A helical minibinder on a DUF2267 domain-containing protein: substitutions at the interface and their predicted effects

The surface covered by the binder lies on a DUF2267 domain-containing protein from Actinomycetes. It is mostly helical, with a few loop residues at its edge, and it combines an exposed tryptophan and other apolar side chains with acidic groups and a small basic patch. The binder is a 73-residue minibinder that lays two helices and the loop between them across this surface. All structures and outcomes below are computed, not measured; they rest on a model's own appraisal of each interface, and whether any design truly binds is unknown.

Target sequence: MDEREFYRTAAQRAGLSREEAADLSWATLQVLAARMSDGEARDLARALPDGLAEPVRAGRTRRQKRYGLIEVEQQVSERIGLTQQEVHEGIRAVLTTLRDIVPDQVFTEAMGQLPGEFRTLVEETA
Starting binder sequence: PSEEEKKKDEAESEKLRKEAAAEAQKFLKKYPGDKDAMKVKLELFQLHGELYDAPVEEQKKLLEKARKIVEAN

A model of the two together, with the target as the first chain:
């Protein structure tokens, strides 16, 4: 799956425009990567197309506190100007689409670095 | 610091975070979904995230940096 198809799939799942889905994907990947170990963020970036890998690498620049899902949603909502409910659905769409394209072990290890709320969010779509 | 001083700092910090968010949103509206602008977007997001953990005086510096980036692009 290339990055254009990624954005279109995430847009469809979230009910967003493709432009909104691209911006949401970049903000989400950056904020999530800041909460992962350096090795796990590197493994995730290696499994992604360049347009999605760059946000992950940018997130590794500085470590952030271990924020839960609500705090992540607030940060992304403020950055891209969508409501927190829209961001909730958007993050779910991004994570679900990541699960489709990255190796299962990479996805599982990445989710294990995040609070359990993120895994629950993805499982609710199944 | 007193309860009043904590309240004042929190209110100023919230204002500064909202202003930094507004700078990022301004740039996104100018370049929606634009991959050529992605690096600038990621920088603005990073500055916004840094404001969450910074003391107020550093937040002012981060906000000014964000404004200069938006003006330059």
């Amino acid at each position: 799956m290339d990055e254009r198809e990624f954005y279109r799939t995430a847009a469809q799942r979230a009910g967003l425009s493709r432009e909104e889905a691209a911006d949401l994907s970049w903000a989400t990947l950056q904020v999530l990567a800041a909460r992962m170990s350096d090795g796990e963020a590197r493994d995730l970036a290696r499994a992604l197309p360049d347009g999605l890998a760059e946000p992950v690498r940018a997130g590794r620049t500085r470590r952030q506190k271990r924020y839960g899902l609500i705090e992540v949603e607030q940060q992304v909502s403020e950055r891209i100007g969508l409501t927190q409910q829209e961001v909730h659905e958007g993050i779910r769409a991004v994570l679900t689409t990541l699960r489709d394209i990255v190796p299962d072990q990479v996805f599982t290890e990445a989710m294990g670095q995040l609070p359990g709320e993120f895994r629950t969010l993805v499982e609710e779509t199944a | 610091p007193s309860e009043e001083e904590k309240k004042k700092d929190e209110a100023e910090s919230e204002k500064l975070r909202k202003e930094a968010a507004a700078e990022a949103q301004k740039f996104l509206k100018k370049y929606p979904g634009d991959k050529d602008a992605m690096k600038v977007k990621l920088e603005l997001f990073q500055l916004h995230g840094e404001l969450y953990d910074a003391p107020v005086e550093e937040q002012k510096k981060l906000l000014e940096k964000a404004r200069k980036i938006v003006e330059a692009n």

In the starting model, binder helix 2 supplies much of the contact. M38 and L42 pack around target W26, E54 and P55, and F45 lies on target A27, R79 and I80. K35, K39 and K41 pair with target E3, E54 and D23, while D53 hydrogen-bonds to target Y67. On helix 1, A21 and Q25 meet target E78, and L28 meets target I80. Each candidate below is compared with the baseline, meaning the best design so far; at first, that is the starting design.

The first candidate carries G49D and E50H, both on helix 2. G49 only grazes target Q64 and R79, whereas E50 forms a salt bridge with target R62. When G49D/E50H is introduced into the baseline, binding to the target is predicted to be severely weakened, and the baseline stands. D49 gains a salt bridge with target R79, but H50 hardly reaches R62, and neighbouring H48 loses its hydrogen bond to target E78. The new ion pair probably does not repay these losses.

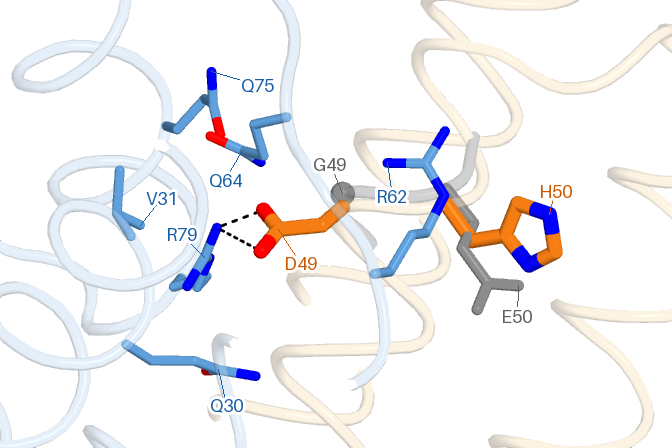
Close-up of G49D and E50H, with the old side chains gray, the new ones orange and the target residues blue, among them R62, Q64 and R79. The close-ups each come from a single predicted structure, whose polar contacts are dashed; the text counts only contacts that most of the models share.

The next candidate combines A24N on helix 1 with M38L on helix 2. A24 just brushes target R79; M38 packs on target W26, E54 and P55. A24N/M38L on the target: probable improvement, by the model's estimate, and the pair is carried into the baseline. N24 now packs on R79. L38 keeps W26 and E54 but gives up P55, and F45 adds contact with target Q30. One plausible reading is that a compact apolar side chain suits the tryptophan while a polar one suits the arginine, though the two effects are not separated.

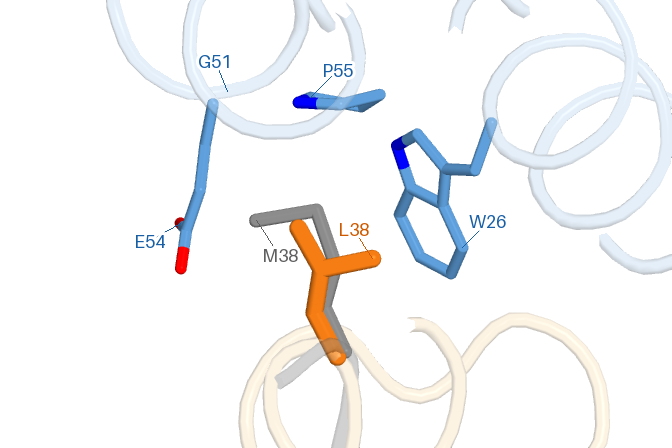
Close-up of M38L, with target residues W26, G51, E54 and P55 drawn.

P1M and H48Q come together in the following candidate. P1, at the chain start, has no steady target contact; H48 packs on target E78 and R79 and hydrogen-bonds to both. P1M/H48Q and its consequence for complex formation with the target: a predicted gain, and both substitutions join the baseline. Q48 keeps the packing and the bond to E78 but drops the one to R79. Elsewhere, the N24 side chain now hydrogen-bonds to the backbone of R79, and Y52 bonds to target Q74. M1 still touches nothing, so the contacts point towards Q48, a neutral polar residue beside a charged pair, without proving its role.

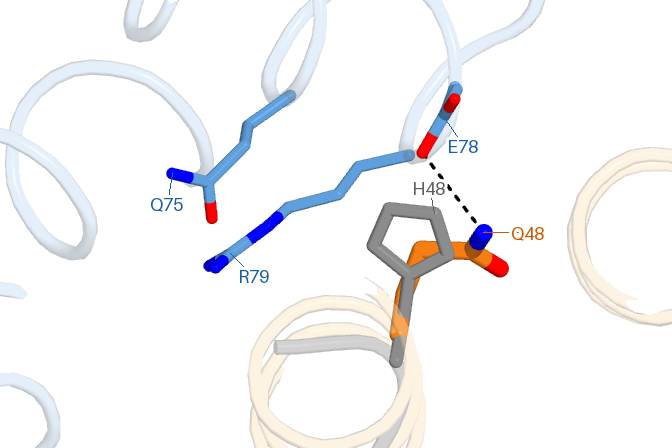
Close-up of H48Q, with target residues Q75, E78 and R79 drawn.

Away from the interface, E19K reverses a charge on helix 1 and P55D replaces a proline in the loop after helix 2. Neither original residue has a steady target contact. Consider E19K/P55D, which is predicted to worsen binding greatly; the baseline is kept. The model no longer settles on a placement for the complex, so there are no new contacts to read. The old contacts do not explain the result either, and an effect on the binder's own fold is only a possibility.

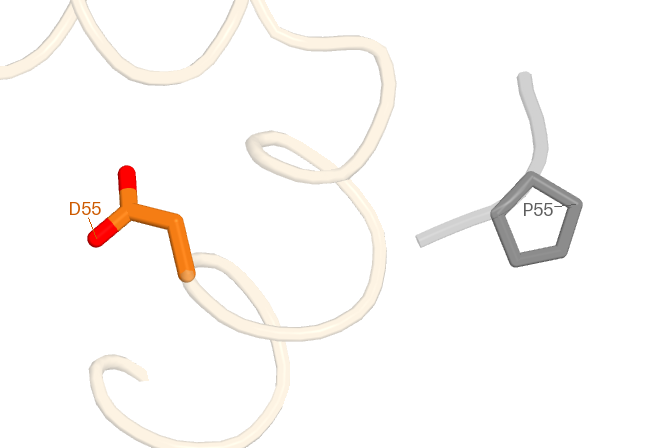
Close-up of P55D, laid onto the earlier design's pose, with no target residue close enough to be drawn.

D9N removes a charge on helix 1, and A37V enlarges a small apolar residue in the loop between the helices. Neither D9 nor A37 steadily touches the target. So here's the deal with the D9N/A37V variant: it is predicted to bind the target about the same, and it is not carried forward. N9 and V37 make no steady contact either, which fits mild changes at positions outside the interface.

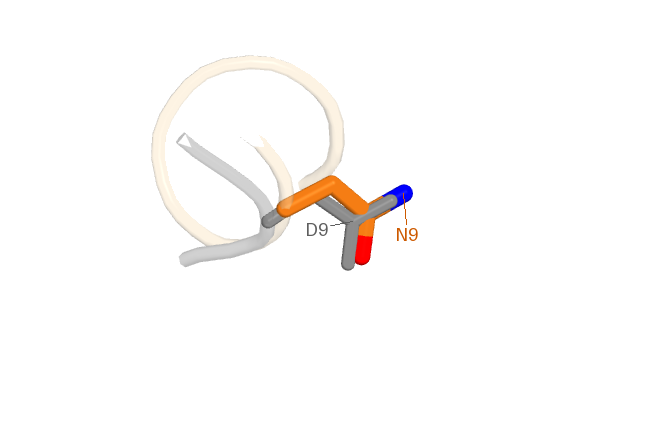
Close-up of D9N, with no target residue close enough to be drawn.

The next candidate has E23N on helix 1 and, once more, P55D in the loop. Again, neither original residue holds a steady target contact. When E23N/P55D is introduced into the baseline, binding to the target is predicted to be severely weakened, so the baseline is unchanged. No dependable pose emerges. P55D is now present in two heavily penalized candidates, which makes it suspect, but it has a different partner each time and is never tested alone.

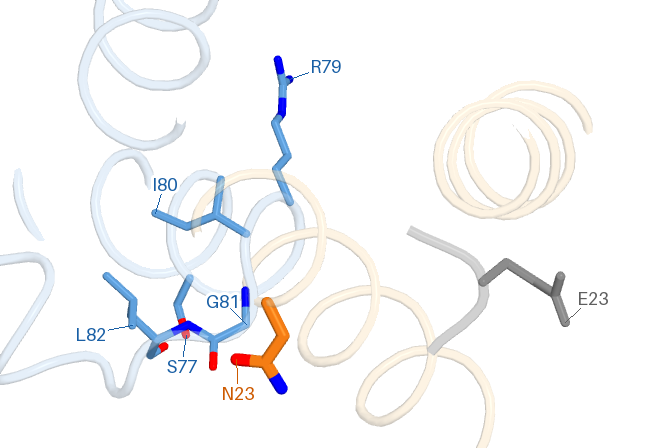
Close-up of E23N, laid onto the earlier design's pose, with target residues S77, R79, I80, G81 and L82 drawn.

Two helix 1 contacts change in R17Y and L28D. R17 packs on target E78 and forms a salt bridge with it; L28 packs on target I80. R17Y/L28D on the target: probable impairment, and a large one in the model's view, so the baseline remains. The model finds no reliable pose. A likely reason is that tyrosine cannot replace arginine's positive charge opposite E78, while aspartate puts a negative charge where an apolar side chain met isoleucine.

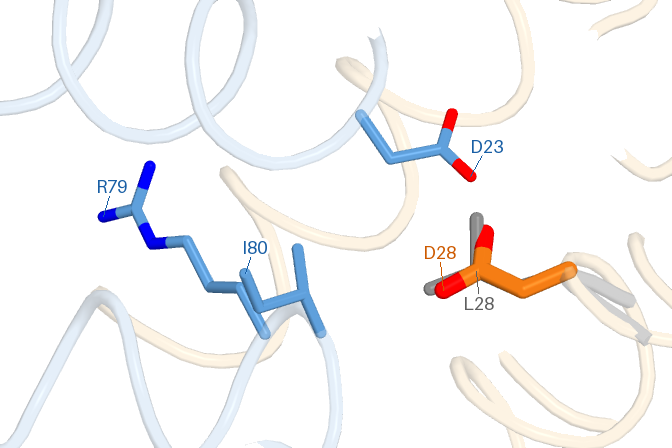
Close-up of L28D, laid onto the earlier design's pose, with target residues D23, R79 and I80 drawn.

A21N and L38K follow. A21 is a small residue against target E78, and L38 packs on target W26 and E54. A21N/L38K and its consequence for complex formation with the target: a predicted loss, plain but not among the largest, and the baseline stays. N21 still packs on E78. K38 remains on W26, forms a salt bridge with E54 and hydrogen-bonds to the backbone of target G51. Added polar contacts evidently do not guarantee a better prediction; a charged side chain may suit the tryptophan less well than leucine does.

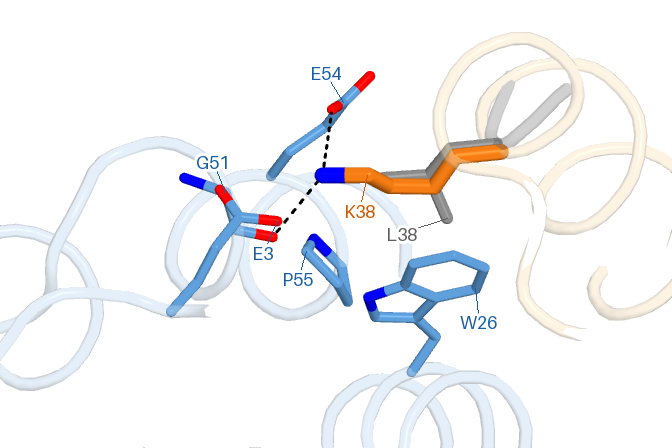
Close-up of L38K, with target residues E3, W26, G51, E54 and P55 drawn.

L42Y and D53Y place two tyrosines on helix 2. L42 packs on target E54, P55 and A58, and its backbone hydrogen-bonds to target Q30. D53 forms a salt bridge with target K65 and a hydrogen bond with target Y67. Consider L42Y/D53Y, which is predicted to worsen binding greatly; it is set aside. Y42 touches W26 and A58 but loses the other contacts. Y53 packs on K65 and Y67 and bonds to target Q75, yet the salt bridge is gone. Excess bulk at 42 and the missing negative charge at 53 are both plausible causes.

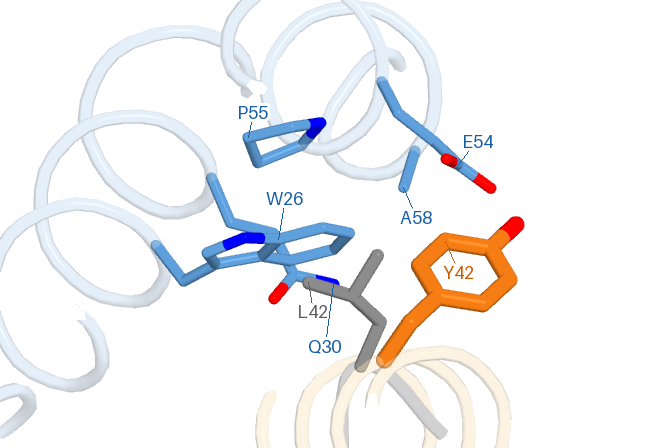
Close-up of L42Y, with target residues W26, Q30, E54, P55 and A58 drawn.

Another candidate pairs P32Q in the loop with K41L on helix 2. P32 packs on target E19; K41 packs on target W26 and forms a salt bridge with target D23. So here's the deal with the P32Q/K41L variant: it is predicted to bind the target worse, by a plain margin, and the baseline holds. Q32 still packs on E19 and L41 on W26, but the ion pair with D23 disappears. That lost charge pairing is the likelier cost, although P32Q cannot be cleared.

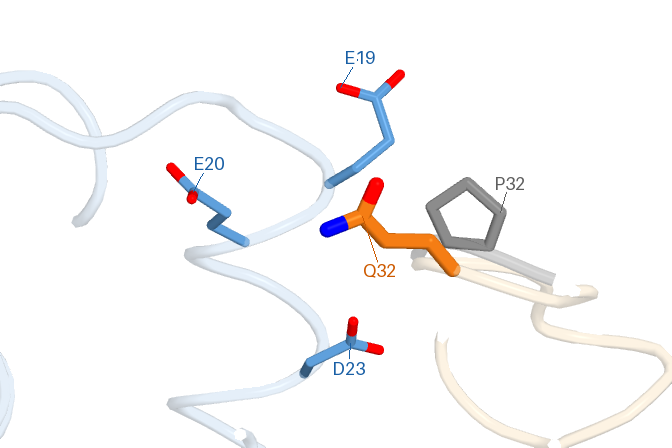
Close-up of P32Q, with target residues E19, E20 and D23 drawn.

On helix 2, Q46F and D53W introduce two large aromatic residues. Q46 lightly touches target Q30 and A58, while D53 has the K65 and Y67 contacts already described. When Q46F/D53W is introduced into the baseline, binding to the target is predicted to be severely weakened, and the baseline is retained. The complex has no trustworthy pose. Tryptophan cannot supply the negative charge that D53 offers K65, which may contribute, but the share due to Q46F is unknown.

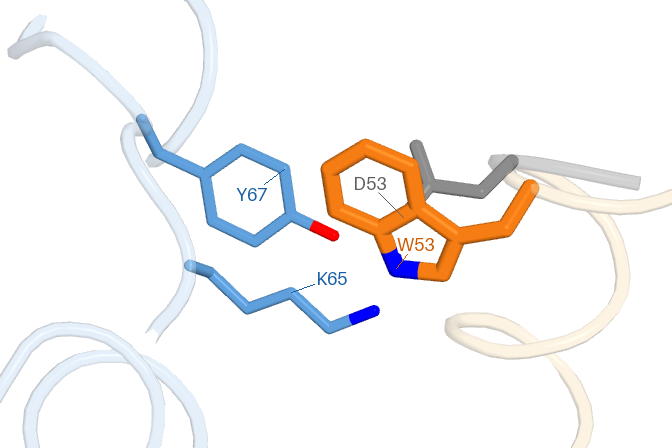
Close-up of D53W, laid onto the earlier design's pose, with target residues K65 and Y67 drawn.

R17H and L38E are introduced together. R17 holds its salt bridge to target E78, and L38 packs on target W26 and E54. R17H/L38E on the target: probable impairment, again predicted to be large, and the baseline does not change. H17 keeps a hydrogen bond to E78 but not the salt bridge. E38 still packs on W26 but no longer on E54, consistent with repulsion between two negative charges.

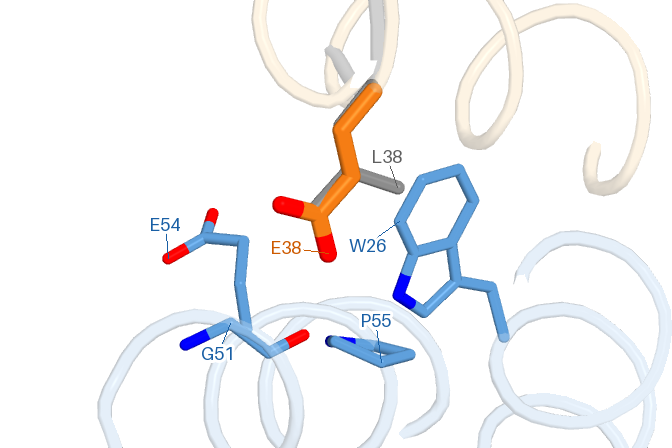
Close-up of L38E, with target residues W26, G51, E54 and P55 drawn.

L42H and Y52H swap two helix 2 contacts for histidines. L42 has its apolar packing and backbone bond to target Q30; Y52 packs on target Y67 and Q75 and hydrogen-bonds to target Q74. L42H/Y52H and its consequence for complex formation with the target: a large predicted loss, leaving the baseline in place. H52 keeps its packing and moves its hydrogen bond to target E71. H42 touches only W26, so the loss of leucine's apolar contacts is the more visible damage.

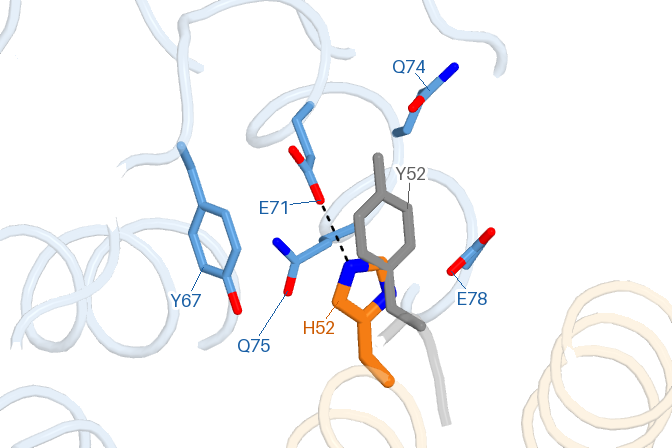
Close-up of Y52H, with target residues Y67, E71, Q74, Q75 and E78 drawn.

With D34K and L38F, a loop charge is reversed and leucine gives way to a larger aromatic residue. D34 only skims target W26; L38 packs on target W26 and E54. Consider D34K/L38F, which is predicted to worsen binding greatly, so it is not adopted. F38 actually gains packing on P55, but binder K35 loses its packing on target E3 and W26. Crowding by the larger ring is one possible explanation; D34K, which adds a positive charge nearby, is another.

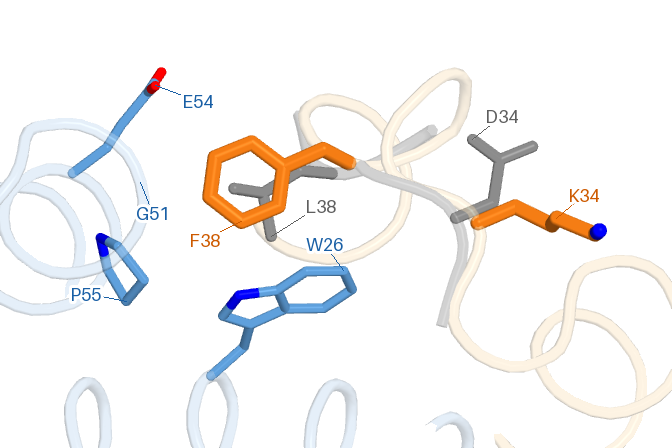
Close-up of L38F and D34K, with target residues W26, G51, E54 and P55 drawn.

N24A and Q48H restore the starting residues at two positions. The N24 side chain hydrogen-bonds to the backbone of target R79; Q48 bonds to target E78 and packs on E78 and R79. So here's the deal with the N24A/Q48H variant: it is predicted to bind the target worse, by a plain margin, and the baseline keeps both newer residues. A24 barely meets R79, while H48 regains its bond to R79 and packing on Q75. Since H48 makes more contacts, not fewer, the lost N24 bond is the clearer deficit.

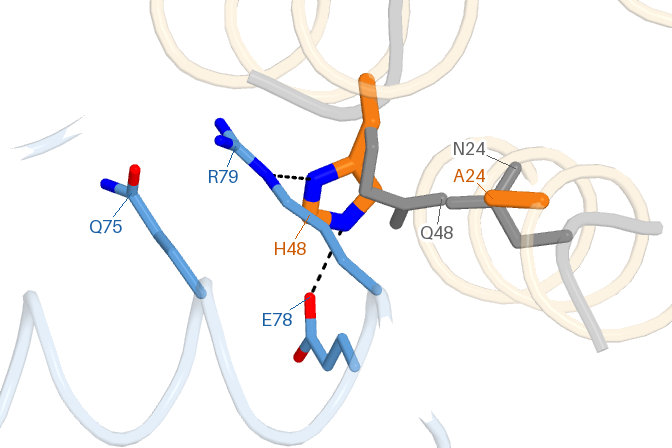
Close-up of Q48H and N24A, with target residues Q75, E78 and R79 drawn.

Q46Y and D53R again alter helix 2. Q46 has only light contact with target Q30 and A58, and D53 is the salt-bridge partner of target K65. When Q46Y/D53R is introduced into the baseline, binding to the target is predicted to be severely weakened; the baseline persists. There is no dependable pose to examine. Arginine at 53 would set positive against positive at K65, a likely contributor, with Q46Y's part unresolved.

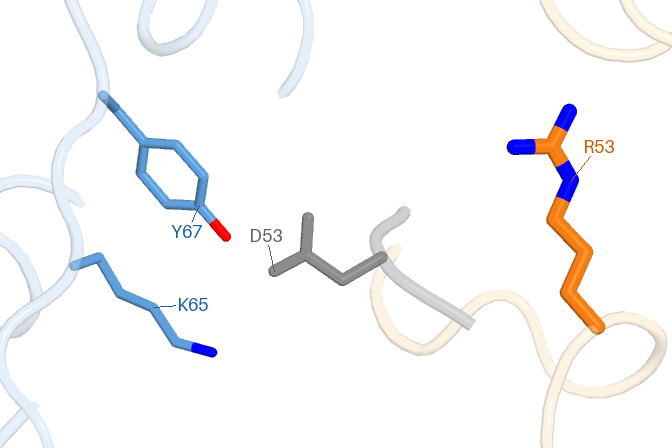
Close-up of D53R, laid onto the earlier design's pose, with target residues K65 and Y67 drawn.

R17G and G49D form another pair. R17 forms the salt bridge with target E78; G49 lies lightly against target Y67, Q75 and R79. R17G/G49D on the target: probable impairment, of plain size in the prediction, and the baseline is not replaced. D49 again pairs with R79, but G17 touches nothing, and A21 also loses its packing on E78. The gain of one ion pair probably fails to offset the loss of another and its surrounding contacts.

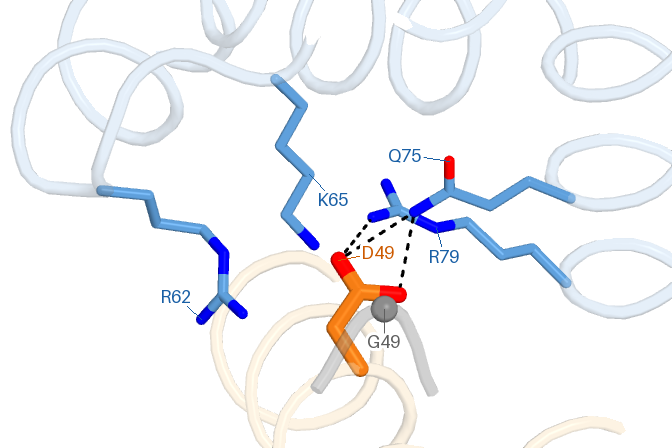
Close-up of G49D, with target residues R62, K65, Q75 and R79 drawn.

The overall best design is therefore the starting sequence with P1M, A24N, M38L and H48Q. Its predicted binding is far better than that of the start, and the model is confident of its interface.

Final binder sequence: MSEEEKKKDEAESEKLRKEAAAENQKFLKKYPGDKDALKVKLELFQLQGELYDAPVEEQKKLLEKARKIVEAN

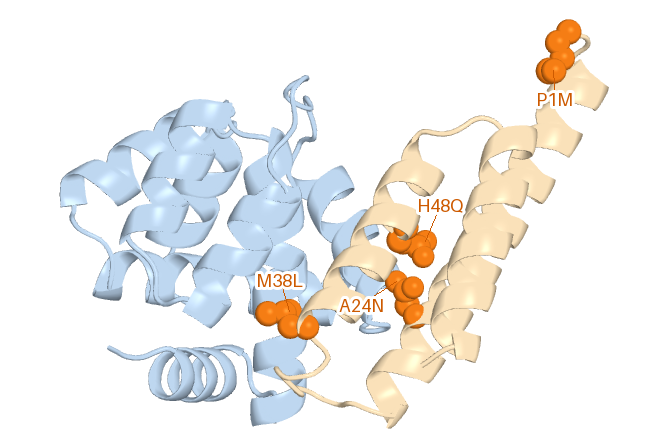
The whole final complex, with the target pale blue, the binder pale orange and the side chains that differ from the start shown as orange spheres.

The predictions favor a binder that matches each part of this surface in kind. Around target W26, E54 and P55, positions 38 and 42 want apolar side chains of moderate size. Leucine at 38 arrives with a gain, whereas lysine, glutamate and phenylalanine there all accompany losses; at 42, tyrosine and histidine do too. L28, facing target I80, also appears best left apolar. Charges should complement the target: R17 opposite E78, K41 opposite D23 and D53 opposite K65. All three replacements tried at 17, and all three at 53, fall in weaker candidates. Near target E78 and R79, neutral polar residues at 24 and 48 are favored, with N24 having the clearer contact-based case. It is prudent to avoid P55D, though it has no visible contact to explain its poor company, and not to count on G49D, whose added salt bridge never coincides with a gain. Because every candidate changes two positions at once, these remain well-supported suspicions, not isolated effects. The broader lesson is that a new contact is worth little in these predictions if it costs a well-matched one.